# Reshaping a minibinder against phospholipase A2

The target, phospholipase A2 from Marmotini: MRLVLLCGLLVAAGLTPAQGGLLNLNKMVRQVTKKIPLLNYWPYGCHCGLGGRGQPKDATDWCCQKHDCCYKHLRTYQCRPKRDHYNYTFSQGDVQCPHRGSWCEQQLCACDKEVAFCLKRNLDSHNKLLRFYRRSRCQDPTPSC

The starting binder, 63 residues long: QKKNKKLTKEEREKRKEEIMLELWELLKELLDYLEENGFSEEEIEVAEDKALLLYEAVDEALQ

The two are predicted to dock like this:
């Protein structure tokens, strides 16, 4: 029964508007880390995924805190990090962001490239116990950007 | 200002988090099943993209 309900919800989700920027980030992180991000990073620690507050728990969580700051900066230029779409190339283990397109598209790709490689660099310390970390444990002061 | 409370802000946030955790666990079960039962990487990537969109839509709706 639960699986049937999940399948029904996934079909319904296929009918929702696409959010190109979110799918770009997810695909890039999947390609660079070779991990399924929904299972490993969204959410993780205090800053990866659903909202961010508190002291980052480890190096992986710091990658996400910096990425949150990168998106926050872009929003001040009216970019839409979850909705703006960009194209990029992944080859030979590297990401090539576009040289053309809007400024927002180029900067969004740069933000996502930085976090994807930051997460890869810190795979050795990735802690599965920090997946879906409860926000009640994120009460320490939040670092500024 | 609302003086009548059903739940505090902390209680509402916790309930939203519990819903998101249940959803995440269901999505994990699906993706684990696909990996364990010989689906191609391409098929799993499509399933994860749809799962992510659902996850984010529910999160957004609960805000």
């Amino acid at each position: 029964m639960r699986l049937v309900l999940l399948c029904g919800l996934l079909v319904a989700a296929g009918l929702t508007p696409a959010q190109g920027g979110l799918l770009n980030l997810n695909k890039m992180v999947r390609q660079v880390t070779k991990k399924i991000p929904l299972l490993n990073y969204w959410p993780y620690g205090c800053h990866c995924g659903l909202g961010g507050r508190g002291q980052p728990k480890d190096a992986t969580d710091w990658c996400c805190q910096k990425h949150d700051c990168c998106y926050k900066h872009l929003r001040t230029y009216q970019c839409r990090p979850k909705r703006d779409h960009y194209n990029y190339t992944f080859s030979q283990g590297d990401v090539q962001c576009p040289h053309r397109g809007s400024w927002c598209e180029q900067q969004l790709c740069a933000c996502d490239k930085e976090v994807a490689f930051c997460l890869k660099r810190n795979l050795d310390s990735h802690n599965k116990l920090l997946r879906f970390y409860r926000r009640s444990r994120c009460q320490d002061p939040t670092p500024s950007c | 200002q609302k003086k009548n409370k059903k739940l505090t802000k902390e209680e509402r946030e916790k309930r939203k988090e519990e819903i998101m955790l249940e959803l995440w666990e269901l999505l994990k079960e699906l993706l684990d099943y696909l990996e364990e039962n010989g689906f191609s990487e391409e098929e799993i990537e499509v399933a994860e993209d749809k799962a992510l969109l659902l996850y984010e839509a529910v999160d957004e709706a609960l805000q």

The binder meets the target with two helices. The first runs past target Leu6, Leu38 and Leu39 and reaches a loop carrying Phe132 and Arg134. The second faces target Leu22, Leu23 and Leu50, along with the polar pair Asn26 and Arg30.

All structures and changes in binding described here come from computation, not experiment. Each mutant is compared with the baseline, the best design up to that point. Residues belong to the binder unless labelled as the target's.

## The two helices and their charged edges

Glu29Gln with Leu52Arg gives a large predicted loss, and no reliable complex emerges. In the baseline, Glu29 forms a salt bridge with target Arg2, while Leu52 rests against target Leu22 and Asn26. Removing the acid or placing a charge beside a leucine could each be costly.

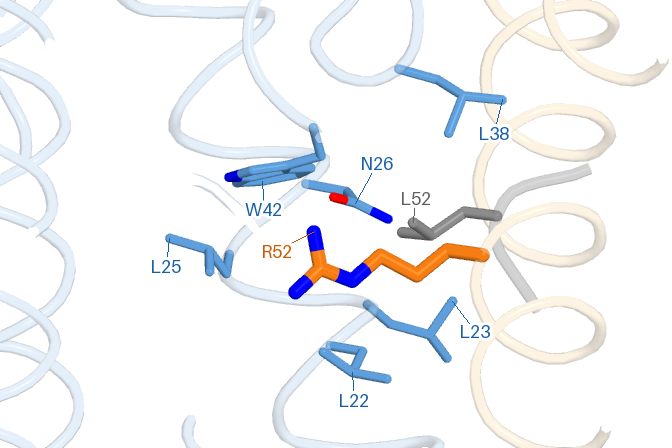
Leu52Arg near target Leu22, Asn26 and Leu38, with the old side chain gray, the new one orange and target residues blue. Throughout, dashed lines are the polar contacts of just the one model drawn; a bond that most other predictions lack is treated as absent in the text.

Combining Glu13Arg, Leu21Gln, Glu45Ala and Asp49Ser sharply reduces predicted binding and leaves the binder's placement uncertain. Glu13 has no lasting contact to lose, but Leu21 lies against target Phe132, and Glu45 and Asp49 both pair with target Arg30. Stripping those acids from the arginine is a plausible cause.

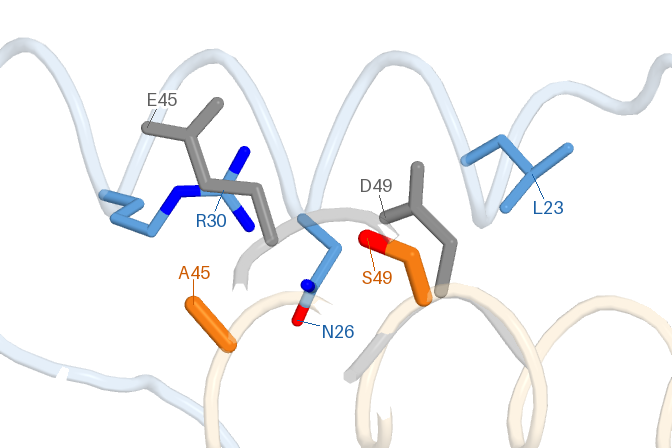
Asp49Ser and Glu45Ala beside target Leu23, Asn26 and Arg30.

Glu18Asp leaves predicted binding essentially unchanged. In the first helix, Glu18 only grazes target Arg134, whereas the shorter aspartate forms a salt bridge with it. An extra ion pair may be worth little when water competes for both charges, and the mutation is not kept.

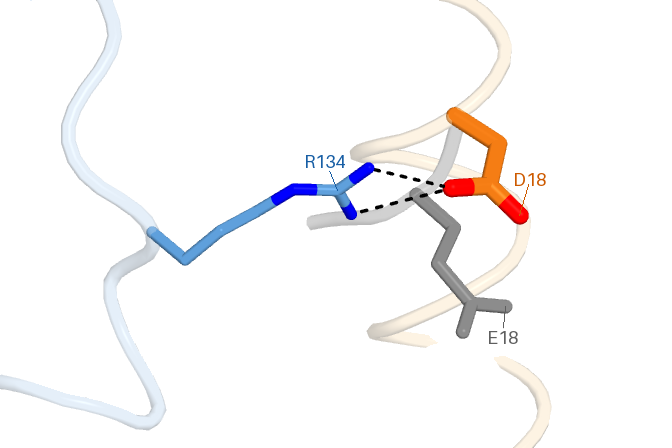
Glu18Asp beside target Arg134.

Leu26Tyr with Glu45Gln produces a predicted loss. Tyr26 retains the leucine's contact with target Arg2, hydrogen-bonds to it and reaches target Leu6. Gln45 trades a salt bridge to target Arg30 for a hydrogen bond. Glu41 picks up a bridge to that arginine, but Asp49 loses its own, and Tyr55 leaves target Leu38. The new contacts apparently fail to repay the old.

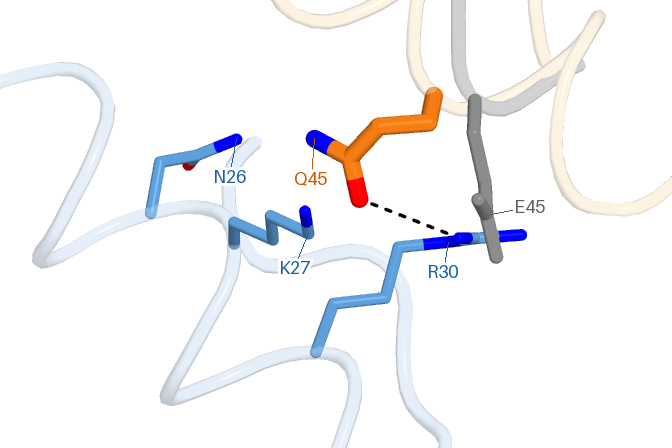
Glu45Gln near target Asn26, Lys27 and Arg30.

## Around target Leu38 and Phe132

For Trp24Tyr, Lys50Glu, Leu52Lys and Asp59Glu together, the predicted loss is large, with no trustworthy structure. Lys50 is marginal to the interface, and Asp59 touches target Leu50. Trp24, however, hydrogen-bonds to the backbone of target Leu38 and lies against target Leu39, Arg131 and Phe132, a combination tyrosine may be unable to reproduce. A charge at position 52 is again a suspect.

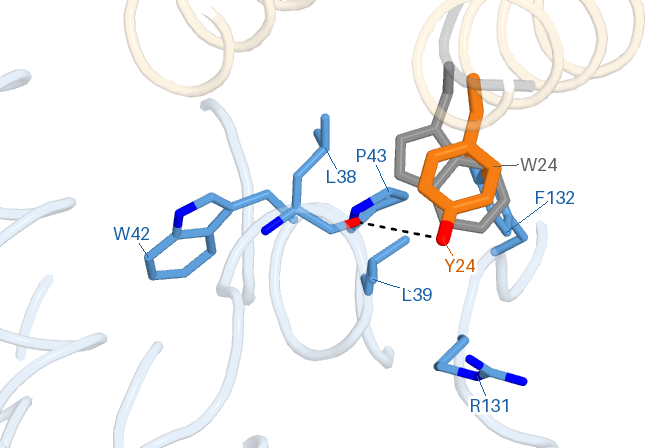
Trp24Tyr among target Leu38, Leu39, Arg131 and Phe132.

Leu21Arg and Glu48Lys greatly reduce predicted binding, and the binder finds no convincing position. Leu21 contacts only target Phe132. Glu48 pairs with target Arg30 and hydrogen-bonds to target Asn26 and the Leu38 backbone. Lysine would likely be repelled by the arginine and cannot accept those hydrogen bonds.

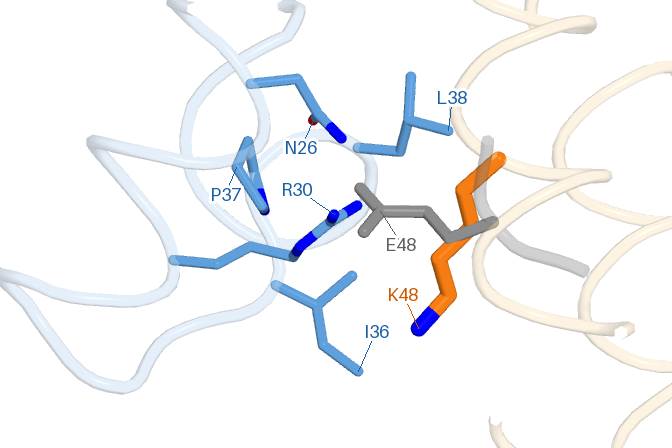
Glu48Lys facing target Asn26, Arg30 and Leu38.

Leu21Lys alone brings a predicted loss. The lysine still lies against target Phe132, but Trp24 exchanges target Arg131 for Leu38, Tyr55 reaches target Phe132, and Glu35 parts from target Ile36. These shifts offer no clear explanation.

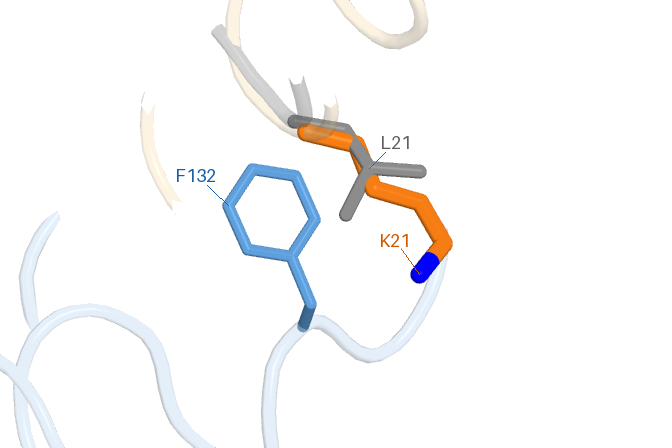
Leu21Lys against target Phe132.

With Glu17Asp, Leu21Lys, Leu26Lys and Glu48Asp, predicted binding falls steeply and the complex cannot be modelled reliably. Glu17 normally engages target Arg134 and the Arg135 backbone, which a shorter acid might miss. Lysines replace the leucines beside target Phe132 and Arg2, and the acid facing target Arg30 shortens too. No single change can be blamed.

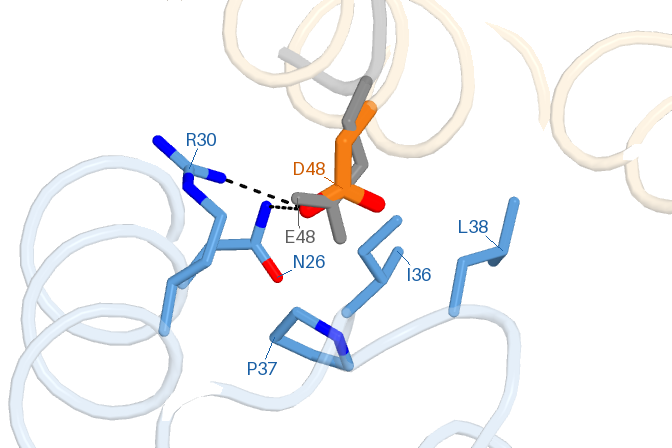
Glu48Asp near target Asn26, Arg30 and Ile36.

Glu13Val, Leu27His, Leu31Asp and Glu56Lys add up to a large predicted loss, also without a dependable structure. Leu27 and Leu31 cover target Leu6, Leu38 and Leu39, an oily surface likely to suit polar replacements poorly. Glu56Lys also puts a positive charge where the baseline has a salt bridge to target Lys82.

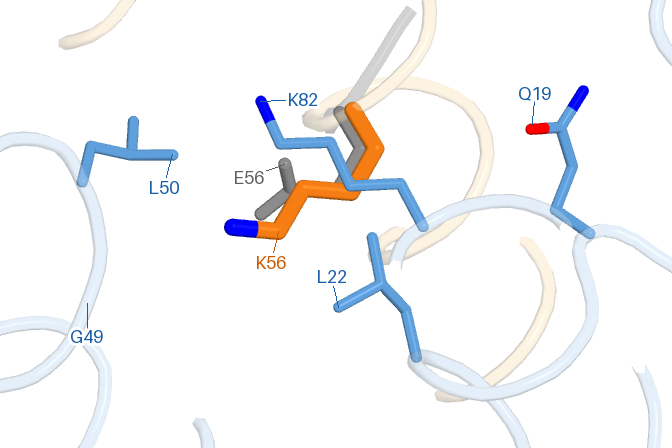
Glu56Lys near target Leu22 and Lys82.

## The second helix and its neighbours

Predicted binding holds about level with Leu26Lys, Tyr55Phe, Glu56Val and Asp59Tyr. Phe55 adds target Pro43 and Phe132 to the tyrosine's contacts, and Tyr59 stays against target Leu50. Meanwhile, Lys26 leaves target Arg2, and Val56 gives up the salt bridge to target Lys82. Gains and losses may cancel, and the starting design remains the baseline.

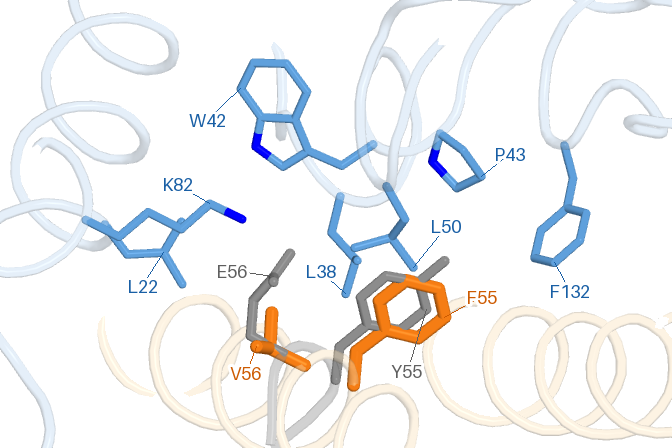
Tyr55Phe and Glu56Val near target Leu22, Pro43, Leu50, Lys82 and Phe132.

Glu48Asp by itself yields a predicted gain and becomes the baseline. Aspartate preserves the salt bridge to target Arg30 and the hydrogen bonds to target Asn26 and the Leu38 backbone. Trp24 shifts from target Leu39 toward Leu38 and Pro43, while Glu45 loses its salt bridge. A shorter, less flexible acid may hold the same network more economically. Its earlier companions evidently masked that benefit.

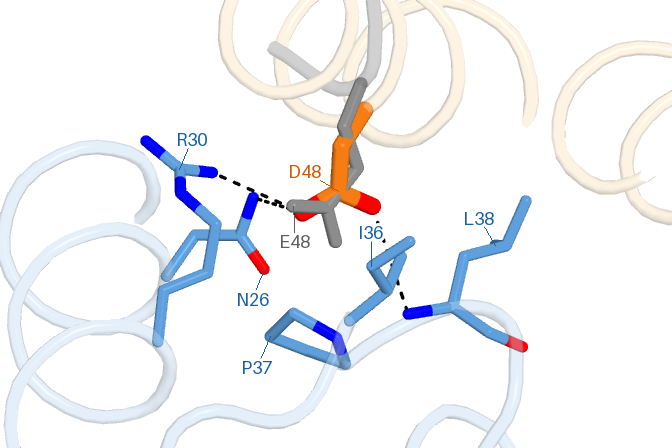
Glu48Asp between target Asn26, Arg30, Ile36 and Leu38.

Leu21Trp reduces predicted binding. The larger side chain keeps target Phe132 and reaches Arg134, but neighbouring Glu17 loses both its contact with that phenylalanine and its salt bridge to that arginine. The indole may be crowding out a more useful partner.

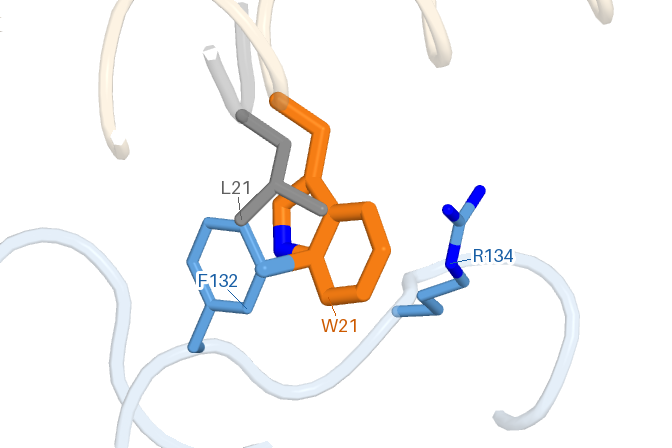
Leu21Trp beside target Phe132 and Arg134.

Lys28Asn, Glu45Gln, Asp48Glu and Asp49Gln cause a large predicted loss, leaving the binding mode unresolved. Lys28 ordinarily contacts target Leu39, despite sitting near the like charge of target Arg131. The other changes reverse the gain at position 48 and neutralize two acids beside target Arg30, which probably weakens that network.

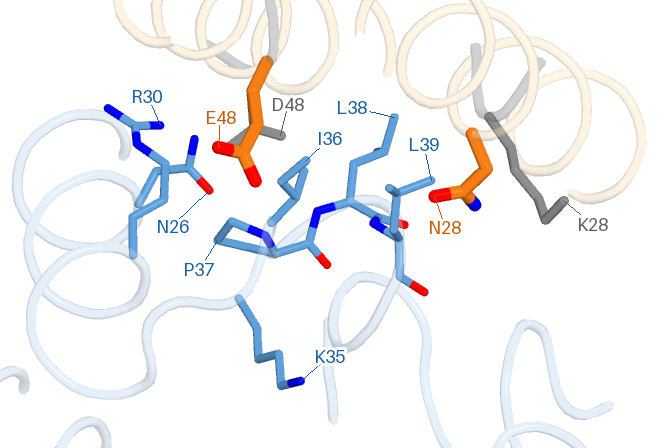
Asp48Glu and Lys28Asn, laid onto the earlier design's pose, near target Asn26, Arg30, Leu38 and Leu39.

Lys14Glu, Leu30Glu, Tyr55Phe and Asp59Tyr improve predicted binding, and all are carried forward. Glu14 comes within marginal reach of target Arg134, while Glu30 gives up the leucine's contacts with target Leu6 and Leu10. Phe55 extends from target Leu50 to Pro43 and Phe132, and Tyr59 sets a ring against the same leucine. Better nonpolar coverage is a reasonable explanation, though these rings also appeared in a neutral mutant and neither is tested alone.

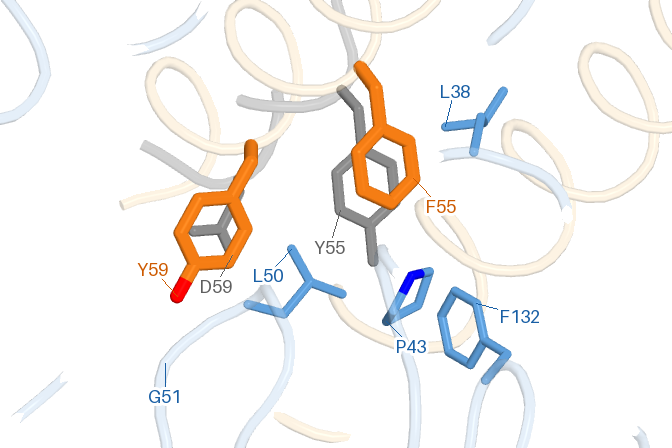
Tyr55Phe and Asp59Tyr around target Pro43, Leu50 and Phe132.

## Along the first helix

Ile19Phe, Leu23Tyr, Leu27Ile and Tyr59Phe lower predicted binding greatly. Phe19 stays clear of the target, Tyr23 merely brushes target Leu6, and Phe59 keeps target Leu50. Ile27 largely withdraws from target Leu38, and Trp24 loses that contact too, although Glu18 gains a salt bridge to target Arg134. Uncovering the leucine may matter, as may new bulk within the binder.

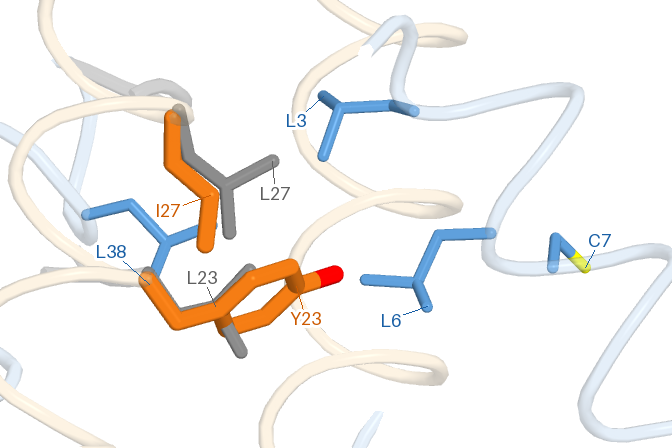
Leu27Ile and Leu23Tyr near target Leu3, Leu6 and Leu38.

Leu21Lys paired with Glu35Ile gives a predicted gain, and both join the baseline. Lys21 maintains the contact with target Phe132. Ile35 leaves the glutamate's place beside target Ile36 and only skims target Leu39, while Asp48 shows a hydrogen bond to the target Leu38 backbone that the preceding baseline lacks. Since Leu21Lys alone was a predicted loss, either its partner or the altered background may make the difference.

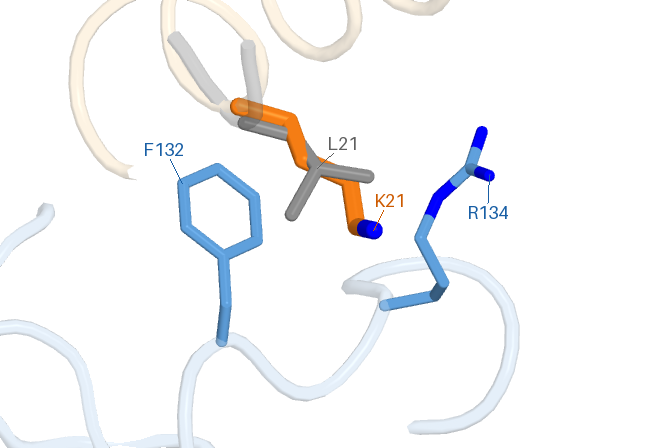
Leu21Lys near target Phe132 and Arg134.

## The face toward target Leu22 and Leu23

Asp49Trp results in a large predicted loss. Tryptophan still touches target Leu23 but forfeits the hydrogen bond to target Asn26 and the salt bridge to target Arg30. Asp48 also loses its salt bridge and backbone hydrogen bond, and Glu56 separates from target Lys82. A bulky, uncharged residue here seems to unsettle the whole helix's fit.

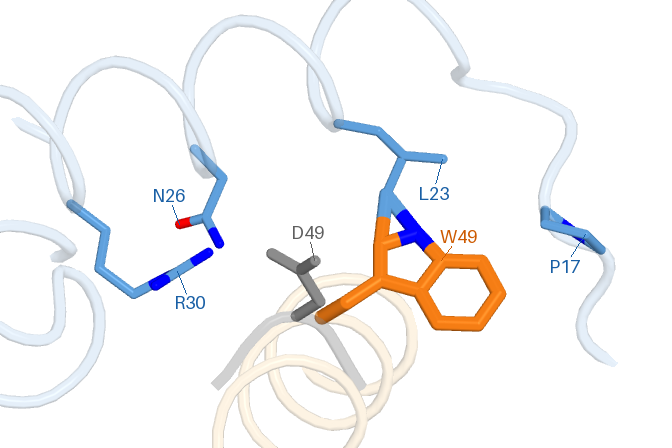
Asp49Trp beside target Leu23, Asn26 and Arg30.

Lys50Trp with Glu60Gln makes no appreciable difference to predicted binding and is set aside. Trp50 contacts target Gly8 and Ala12 in place of Leu3, while Leu54 loses target Leu6 and Leu10. Gln60 drops a salt bridge to target Lys82. Contacts appear to be redistributed with no net benefit.

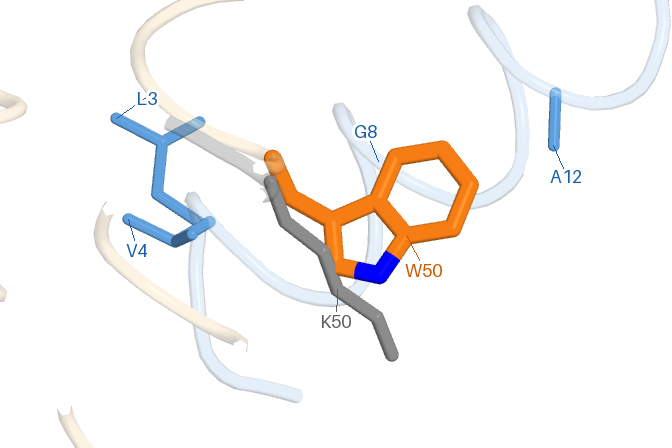
Lys50Trp near target Leu3, Gly8 and Ala12.

Met20Ile, Leu26Ile, Leu52Ile and Ala61Val reduce predicted binding. Ile20 adds target Leu50 to its Phe132 contact, and Ile52 adds target Leu38 and Trp42, while Ile26 and Val61 make no lasting contact. The interface does not explain the loss. All the replacements branch close to the backbone, which may destabilize the helices.

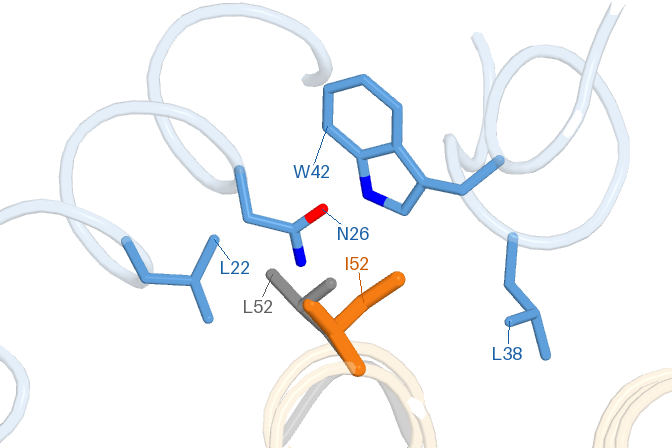
Leu52Ile among target Leu22, Asn26, Leu38 and Trp42.

## What this target wants

The best design carries Lys14Glu, Leu21Lys, Leu30Glu, Glu35Ile, Glu48Asp, Tyr55Phe and Asp59Tyr. Its interface is modelled with confidence, and its predicted binding is far better than the starting binder's.

Its sequence: QKKNKKLTKEEREERKEEIMKELWELLKEELDYLIENGFSEEEIEVADDKALLLFEAVYEALQ

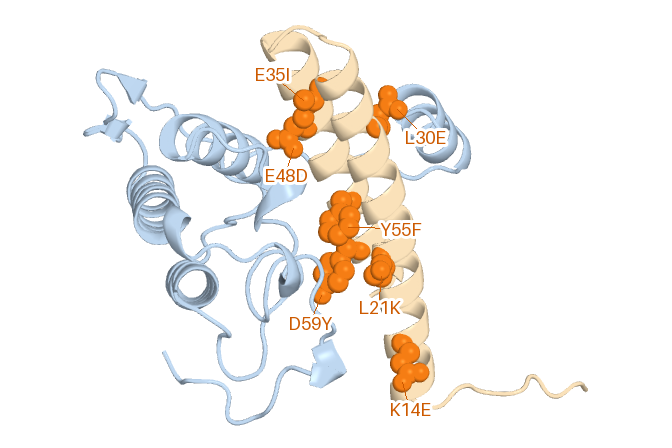
The final complex, with the target pale blue, the binder pale orange and side chains that differ from the start as orange spheres.

The predictions favor short acids at positions 48 and 49, facing target Asn26 and Arg30. Aspartate at 48 is the only gain isolated by a single mutation. Glu17 toward target Arg134 and Glu56 toward target Lys82 supply further salt bridges, though their individual worth is less certain.

Around these polar contacts, the models favor nonpolar coverage. Trp24 combines a backbone hydrogen bond with contacts to target Leu38, Pro43 and Phe132. Leucines at 27 and 31 cover target Leu38 and Leu39, and Leu52 meets target Leu22. Rings at 55 and 59 suit the patch around target Leu50, although the evidence comes only from combined mutations. Position 21 accepts leucine or, depending on context, lysine.

The predictions argue against removing or reversing the charges at 48 and 49, putting tryptophan at 21 or 49, and adding polar groups to the leucine-covered patches. They also give no reason to pursue contacts for their own sake, since several mutants gain new ones without improving predicted binding.